Stepwise design of a nanobody against a GldM C-terminal domain protein

The target is the gliding motility-associated protein GldM C-terminal domain-containing protein of Flavobacterium, possibly a single domain of it: MKNVSRKYLLLICFISILCQSQEIIKRQGFAVSVNAKFLEASMTKEEFKTATFGVHSFYPEMVGRVGLKGFTVKYTGQKEIVIKGNKLTDVALRGLSKLKRGDQITIYDAISKPDGNYLVEIRYPMIITIL

The starting binder is a nanobody: QVQLVESGGGLVQAGGSLRLSCAASGRTSSIKVMGWFRQAPGKEREFVAAITWKFGDTYYADSVKGRFTISRDNAKNTVYLQMNSLKPEDTAVYYCAAKRRLGRINVPSEYDYWGQGTQVTVSS

Predicted starting complex, target first:
């Protein structure tokens, strides 16, 4: 029962630490958010219908400083919908009503208010699976 | 690859108007910002105006604000620059440019694609 050497246990711990470090390094910038969730989530159609859309910052000092001015929504099997502002349009609500459990919503090409002549890149899309 | 072709330049008297067009062709789905720059002889290329592709937000250099209007027709992959109340100091070669990323809208080196330019000459 003690055939695992200390060398392999130390290697496993070291690999775990490196994996965590790589994930921290990779997550920089901004992501579109839906009810404060980002990257991937599952929710009901009703939860999405009434959701708050925003921007998540991976920089602690930038939390709350980047506002959402527009985004694109792609539903499974439908054309993309370009939305100005931070609320679903009637077109987006009609498209939502057609989705079934297991269908996906992808949110991407988000844009923020400019900082002078600089347009902040919101690089991380969000994928939502309908419950 | 994206190709940009400007048209509509010419000679006009001070106080007059011109409308420039820039038609984009090729892999245009990657474009996020289109803009206009100008260069007078002996001067650096300077920012004039830009428009975001999907959302249509517009940006202007202070020297043209209120006189120039940028607009787009996404169905034709075309951007327009309406230039009103033209002044002799607006005389320059006007270049259309496009960029695939957001970021700095007024920096020429951030633009990926450039047209050949169209001459605008404003006489006093």
């Amino acid at each position: 029962m003690k055939n695992v050497s200390r060398k392999y246990l130390l290697l496993i711990c070291f690999i775990s630490i490196l994996c965590q470090s790589q994930e921290i390094i990779k997550r920089q910038g901004f992501a579109v958010s839906v009810n404060a969730k980002f990257l991937e989530a599952s929710m009901t159609k009703e939860e999405f219908k009434t959701a708050t859309f925003g921007v998540h910052s991976f920089y602690p000092e930038m939390v709350g400083r980047v506002g959402l001015k527009g985004f694109t929504v792609k539903y499974t099997g439908q054309k993309e919908i370009v939305i100005k502002g931070n609320k679903l349009t009637d077109v987006a609500l009609r498209g939502l009503s057609k989705l079934k459990r297991g269908d996906q919503i992808t949110i991407y090409d988000a844009i923020s208010k400019p900082d002078g002549n600089y347009l902040v890149e919101i690089r991380y899309p969000m994928i939502i699976t309908i419950l | 690859q994206v190709q940009l072709v400007e048209s509509g330049g010419g000679l006009v008297q001070a106080g007059g108007s011109l409308r420039l067009s820039c038609a984009a062709s090729g892999r245009t789905s990657s474009i996020k910002v289109m803009g206009w720059f100008r260069q007078a002889p002996g001067k650096e290329r300077e920012f004039v105006a830009a428009i975001t592709w999907k959302f249509g937000d517009t940006y202007y250099a202070d020297s043209v604000k209120g006189r120039f209007t940028i607009s787009r027709d996404n169905a034709k992959n075309t951007v327009y620059l309406q230039m009103n109340s033209l002044k002799p100091e607006d005389t320059a070669v006007y270049y259309c440019a496009a960029k695939r990323r957001l970021g700095r809208i007024n920096v020429p080196s951030e633009y990926d694609y450039w047209g050949q330019g169209t001459q605008v000459t404003v006489s006093s």

Residues are numbered sequentially along each chain, not by an antibody scheme. Every effect on binding described here comes from computed structures and is not an experimental measurement.

The target site combines a strand surface, including G70, F71, T72 and V82, with loops bearing acidic E80, D109 and E121, basic K69 and K113, nonpolar I111, and the segment N117 to V120. Initially, the binder's CDR2 covers the strands, its CDR3 pairs with the backbone of target N117 and L119, and its CDR1 offers K32 to target D109 and E121. Each round modifies the best design so far, called the parent sequence.

Round 1 makes the replacement Y59S in CDR2, where the tyrosine rests against target L119. Predicted affinity increases, and S59 enters the parent sequence. The serine hydrogen-bonds to target K113, and binder D57 gains a salt bridge to that lysine, although bridges to target E80 and E121 are lost. A small polar side chain probably gives K113 better access to CDR2.

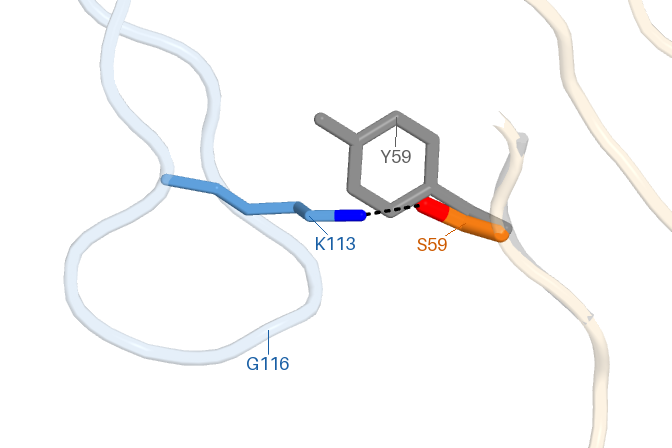
Y59S near target K113 and G116, with the old side chain overlaid in gray, the new one in orange and target residues in blue. The close-ups each come from a single predicted structure, whose polar contacts are dashed; a bond that most other predictions lack is treated as absent in the text.

Round 2 combines L102I and I105L in CDR3. L102 touches target I111, L119 and E121, while I105 lies against N117 and L119 and bonds to the N117 backbone. The pair is predicted to be deleterious. L105 preserves the old contacts, but I102 trades target I111 for V120, and binder S59 switches from target K113 to N117. This round alone cannot apportion the loss.

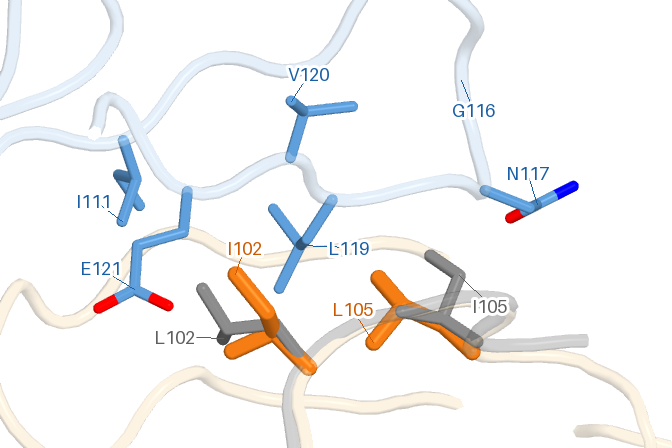
L102I and I105L with target I111, N117, L119, V120 and E121.

Round 3 tests L102I alone, at the leucine that meets target I111, L119 and E121. Predicted affinity decreases. Isoleucine touches L119 and V120 but misses I111 and E121, suggesting that branching closer to the backbone fits this surface less well.

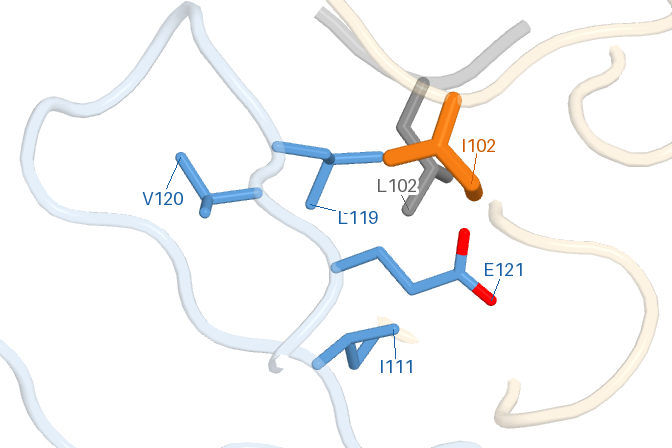
L102I among target I111, L119, V120 and E121.

Round 4 pairs F55S in CDR2 with R104V in CDR3. F55 covers target G70, F71, V82 and I111; R104 forms a salt bridge with target D115 and touches N117 and Y118. Predicted affinity decreases sharply, and no reliable binding arrangement emerges. Uncovering the nonpolar patch, losing the charge pair, or both could be responsible.

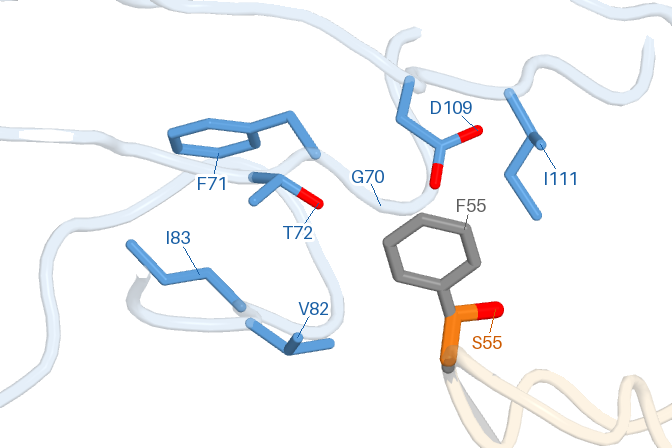
F55S on the parent pose, facing target G70, F71, V82 and I111.

Round 5 joins L102I with G103Y in CDR3. The leucine contacts target I111, L119 and E121, and the glycine shares a backbone hydrogen bond with L119. The combination is predicted to be strongly deleterious, and the binder's placement becomes uncertain. Because L102I alone costs less, the tyrosine probably adds to the damage.

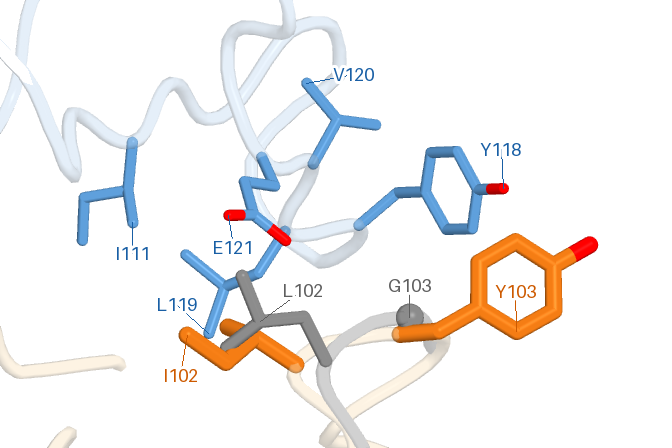
L102I and G103Y on the parent pose, near target I111, Y118, L119 and E121.

Round 6 introduces only G103E, at the glycine paired with target L119. A large decrease in predicted affinity follows, with no dependable model of the contacts. In the parent's arrangement, the close approach of the backbones may leave little room for a side chain.

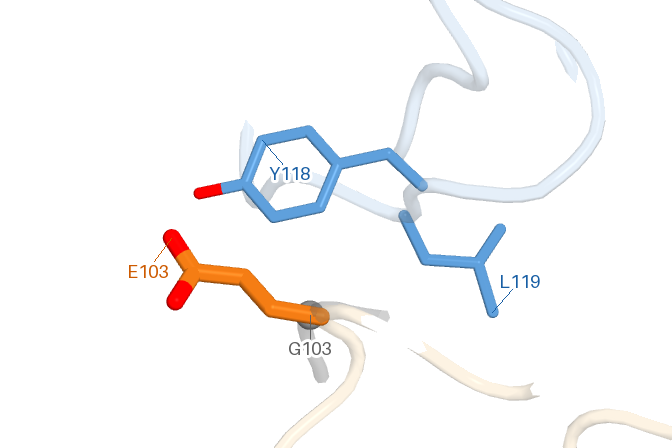
G103E on the parent pose, beside target Y118 and L119.

Round 7 applies S59Y and G103R to residues that hydrogen-bond to target K113 and L119, respectively. The effect is predicted to be strongly deleterious, and the complex cannot be modelled with confidence. Tyrosine reverses the favorable change of round 1, and arginine may crowd the existing backbone pairing, but their effects are not separated.

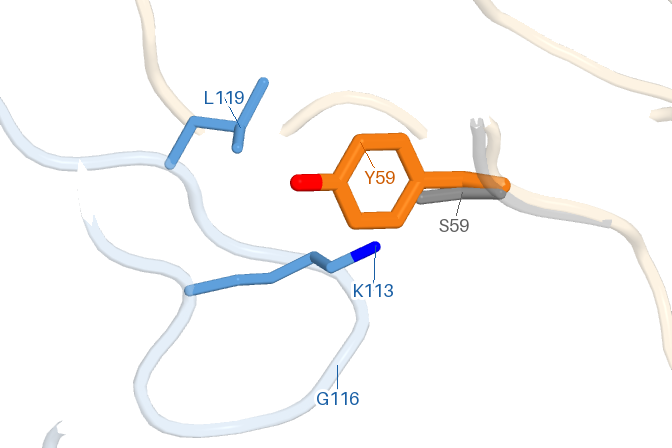
S59Y on the parent pose, with target K113, G116 and L119.

Round 8 combines G103R with I105L, at the residues that pair with the backbone of target L119 and N117. Predicted affinity decreases greatly, leaving the new contacts uncertain. Since L105 retains its contacts in round 2, arginine seems the likelier source of disruption in this setting.

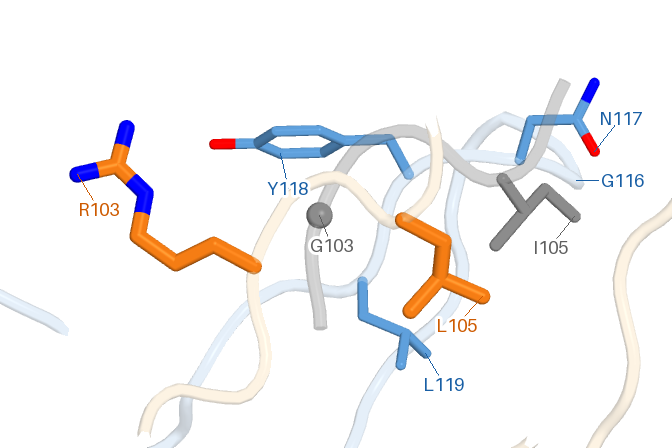
G103R and I105L along target G116, N117, Y118 and L119.

Round 9 makes T52V in CDR2 and N106S in CDR3, where the original residues touch target L119 and N117, respectively. Together they are predicted to be deleterious. Both contacts persist and V52 also reaches target I111, but binder R104 loses its salt bridge to target D115. That loss may outweigh the extra packing, though neither replacement can be singled out.

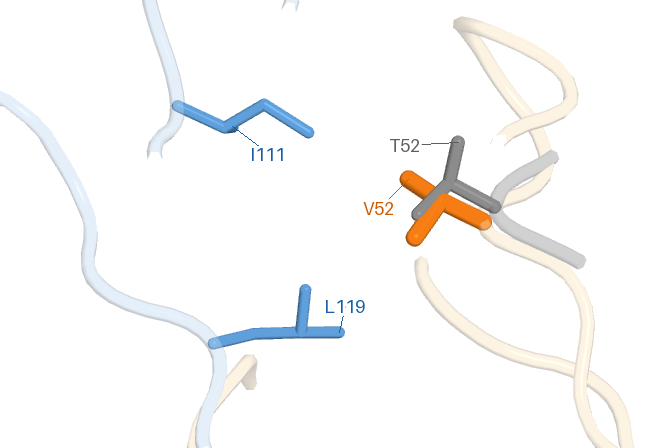
T52V next to target I111 and L119.

Round 10 tests I105S, replacing the side chain that lies against target N117 and L119. Predicted affinity decreases. Serine keeps the backbone pairing and adds a hydrogen bond to the N117 backbone, which apparently does not make up for the lost packing.

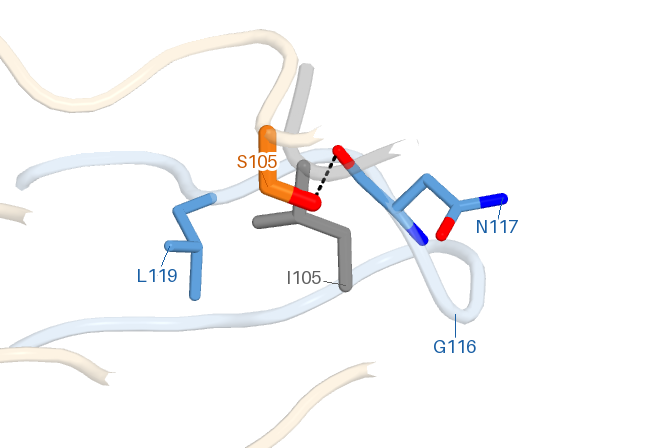
I105S with target G116, N117 and L119.

Round 11 makes I105F at the same contact with target N117 and L119. This is predicted to be strongly deleterious, and no trustworthy pose is found. The rigid ring may be too bulky for the space that isoleucine occupies.

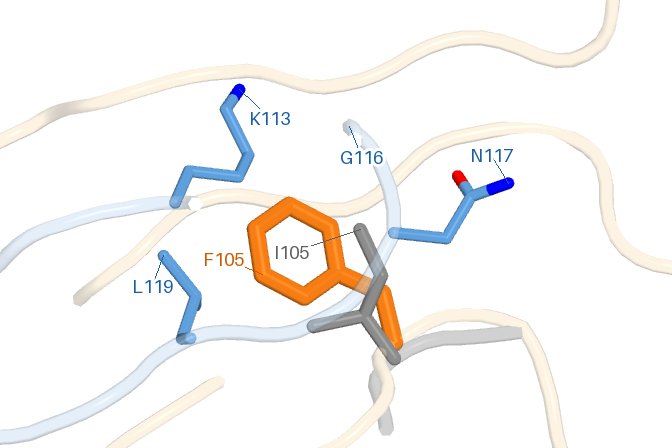
I105F on the parent pose, near target K113, N117 and L119.

Round 12 introduces K54A in CDR2. The lysine hydrogen-bonds to target T72, touches V82 and forms a salt bridge with D109. Predicted affinity decreases steeply, and the binder cannot be placed reliably. Alanine probably lacks both the reach and the charge suited to this acidic edge. The parent sequence still carries only Y59S.

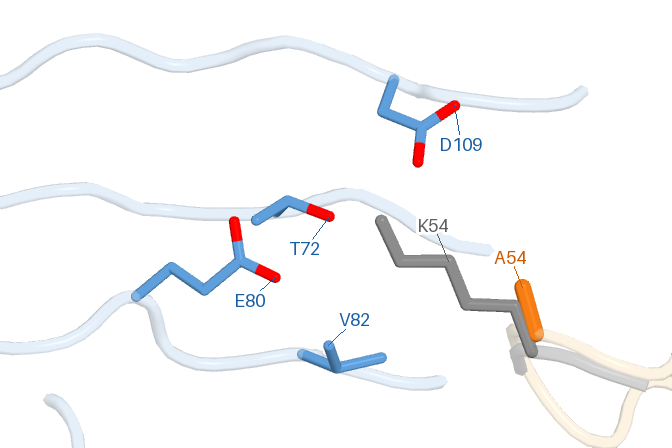
K54A on the parent pose, with target T72, E80, V82 and D109.

Round 13 tests I105E, at the isoleucine that pairs with target N117 and leans on L119. The replacement is predicted to be beneficial and joins the parent sequence. The binder shifts: E105 lies against target Y118 and L119 and hydrogen-bonds to the L119 backbone. Binder K32 gains a salt bridge to target D109, and framework F47 meets target Y118, while binder T52 and L102 leave target L119. Glutamate's flexible stem and polar tip may support both packing and hydrogen bonding, although the gain may belong to the whole rearrangement.

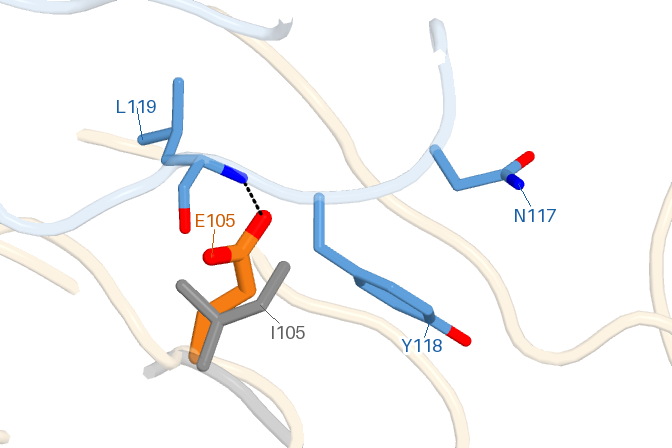
I105E beside target N117, Y118 and L119, with the old binder laid onto the new pose.

Round 14 combines F55H and G103R. F55 covers target G70, F71, V82, D109 and I111, whereas G103 now only grazes L119, V120 and E121. Predicted affinity increases, and both replacements are kept. H55 retains most of the ring packing and adds a hydrogen bond to the target F71 backbone, while R103 forms a salt bridge with target E121. Either could supply the gain. The earlier shift probably makes room for an arginine that fits poorly in rounds 7 and 8.

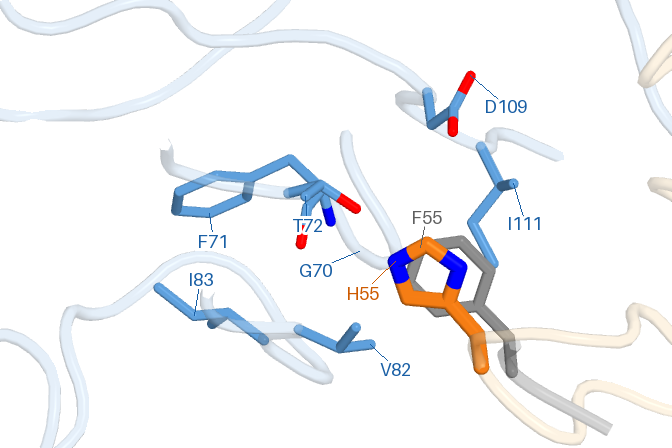
F55H against target G70, F71, V82, D109 and I111.

Round 15 pairs D57F in CDR2 with L102I. D57 forms salt bridges with target K69 and K113 and touches I111; L102 now contacts target D109 and I111. Predicted affinity decreases markedly, and the resulting contacts are uncertain. Removing a negative charge between lysines is a plausible cause, and L102I, unfavorable earlier, may contribute.

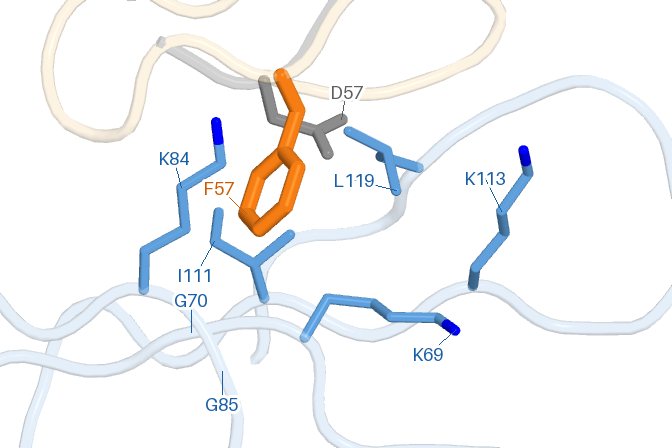
D57F near target K69, K84, I111 and K113.

Round 16 makes K54W and S59Y. K54 bridges to target E80 and D109 and touches V82, while S59 bonds to target K113 and touches Y118. The pair is predicted to be strongly deleterious, with no convincing model of the complex. The large rings probably sacrifice polar interactions and may crowd the interface, consistent with rounds 1 and 12.

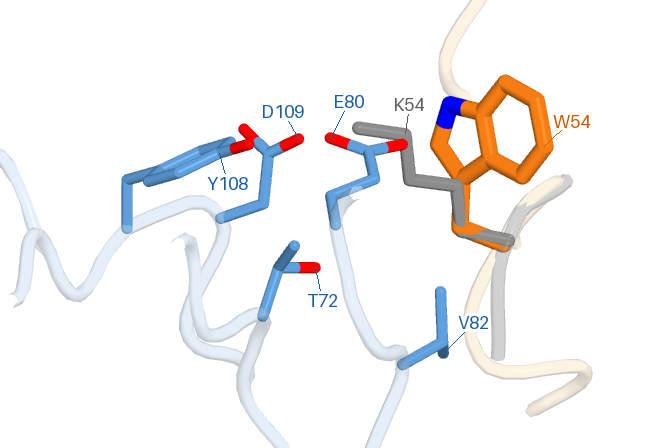
K54W on the parent pose, among target T72, E80, V82, Y108 and D109.

The best design is that of round 14, which carries F55H, Y59S, G103R and I105E and has a predicted affinity far above that of the starting nanobody: QVQLVESGGGLVQAGGSLRLSCAASGRTSSIKVMGWFRQAPGKEREFVAAITWKHGDTSYADSVKGRFTISRDNAKNTVYLQMNSLKPEDTAVYYCAAKRRLRRENVPSEYDYWGQGTQVTVSS

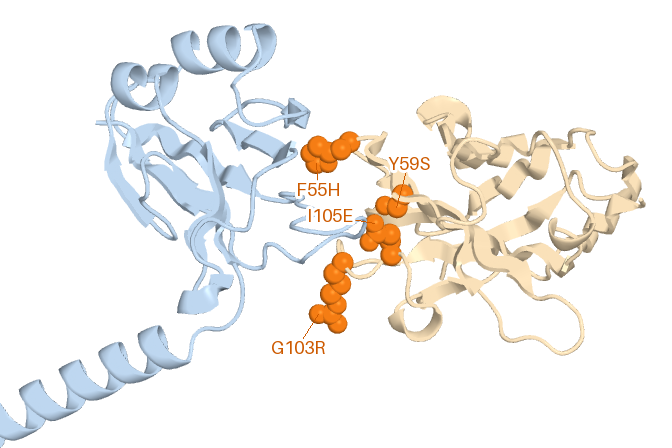
The final complex, with the target in pale blue, the binder in pale orange and side chains that differ from the start as orange spheres.

For this target, the predictions favor a ring over the strand surface, flanked by complementary charges. In the binder's CDR2, this means histidine or phenylalanine at 55, lysine at 54 facing target E80 and D109, aspartate at 57 between target K69 and K113, and a small polar serine at 59. Binder K32 adds positive charge near target D109, and F47 rests on target Y118.

In CDR3, the predictions favor leucine at 102 and glutamate at 105, against target Y118 and L119. In the accompanying pose, binder R101 and R103 pair with target E121, and R104 bonds to the backbone of target L119. The predictions disfavor isoleucine at 102, serine or phenylalanine at 105, tyrosine at 59 and loss of the lysine at 54. Removing the ring at 55 or the acid at 57 also looks costly, though each is tested only in combination. Position 103 depends on context: glycine is favored while its backbone pairs with target L119, and arginine is accommodated in the shifted pose.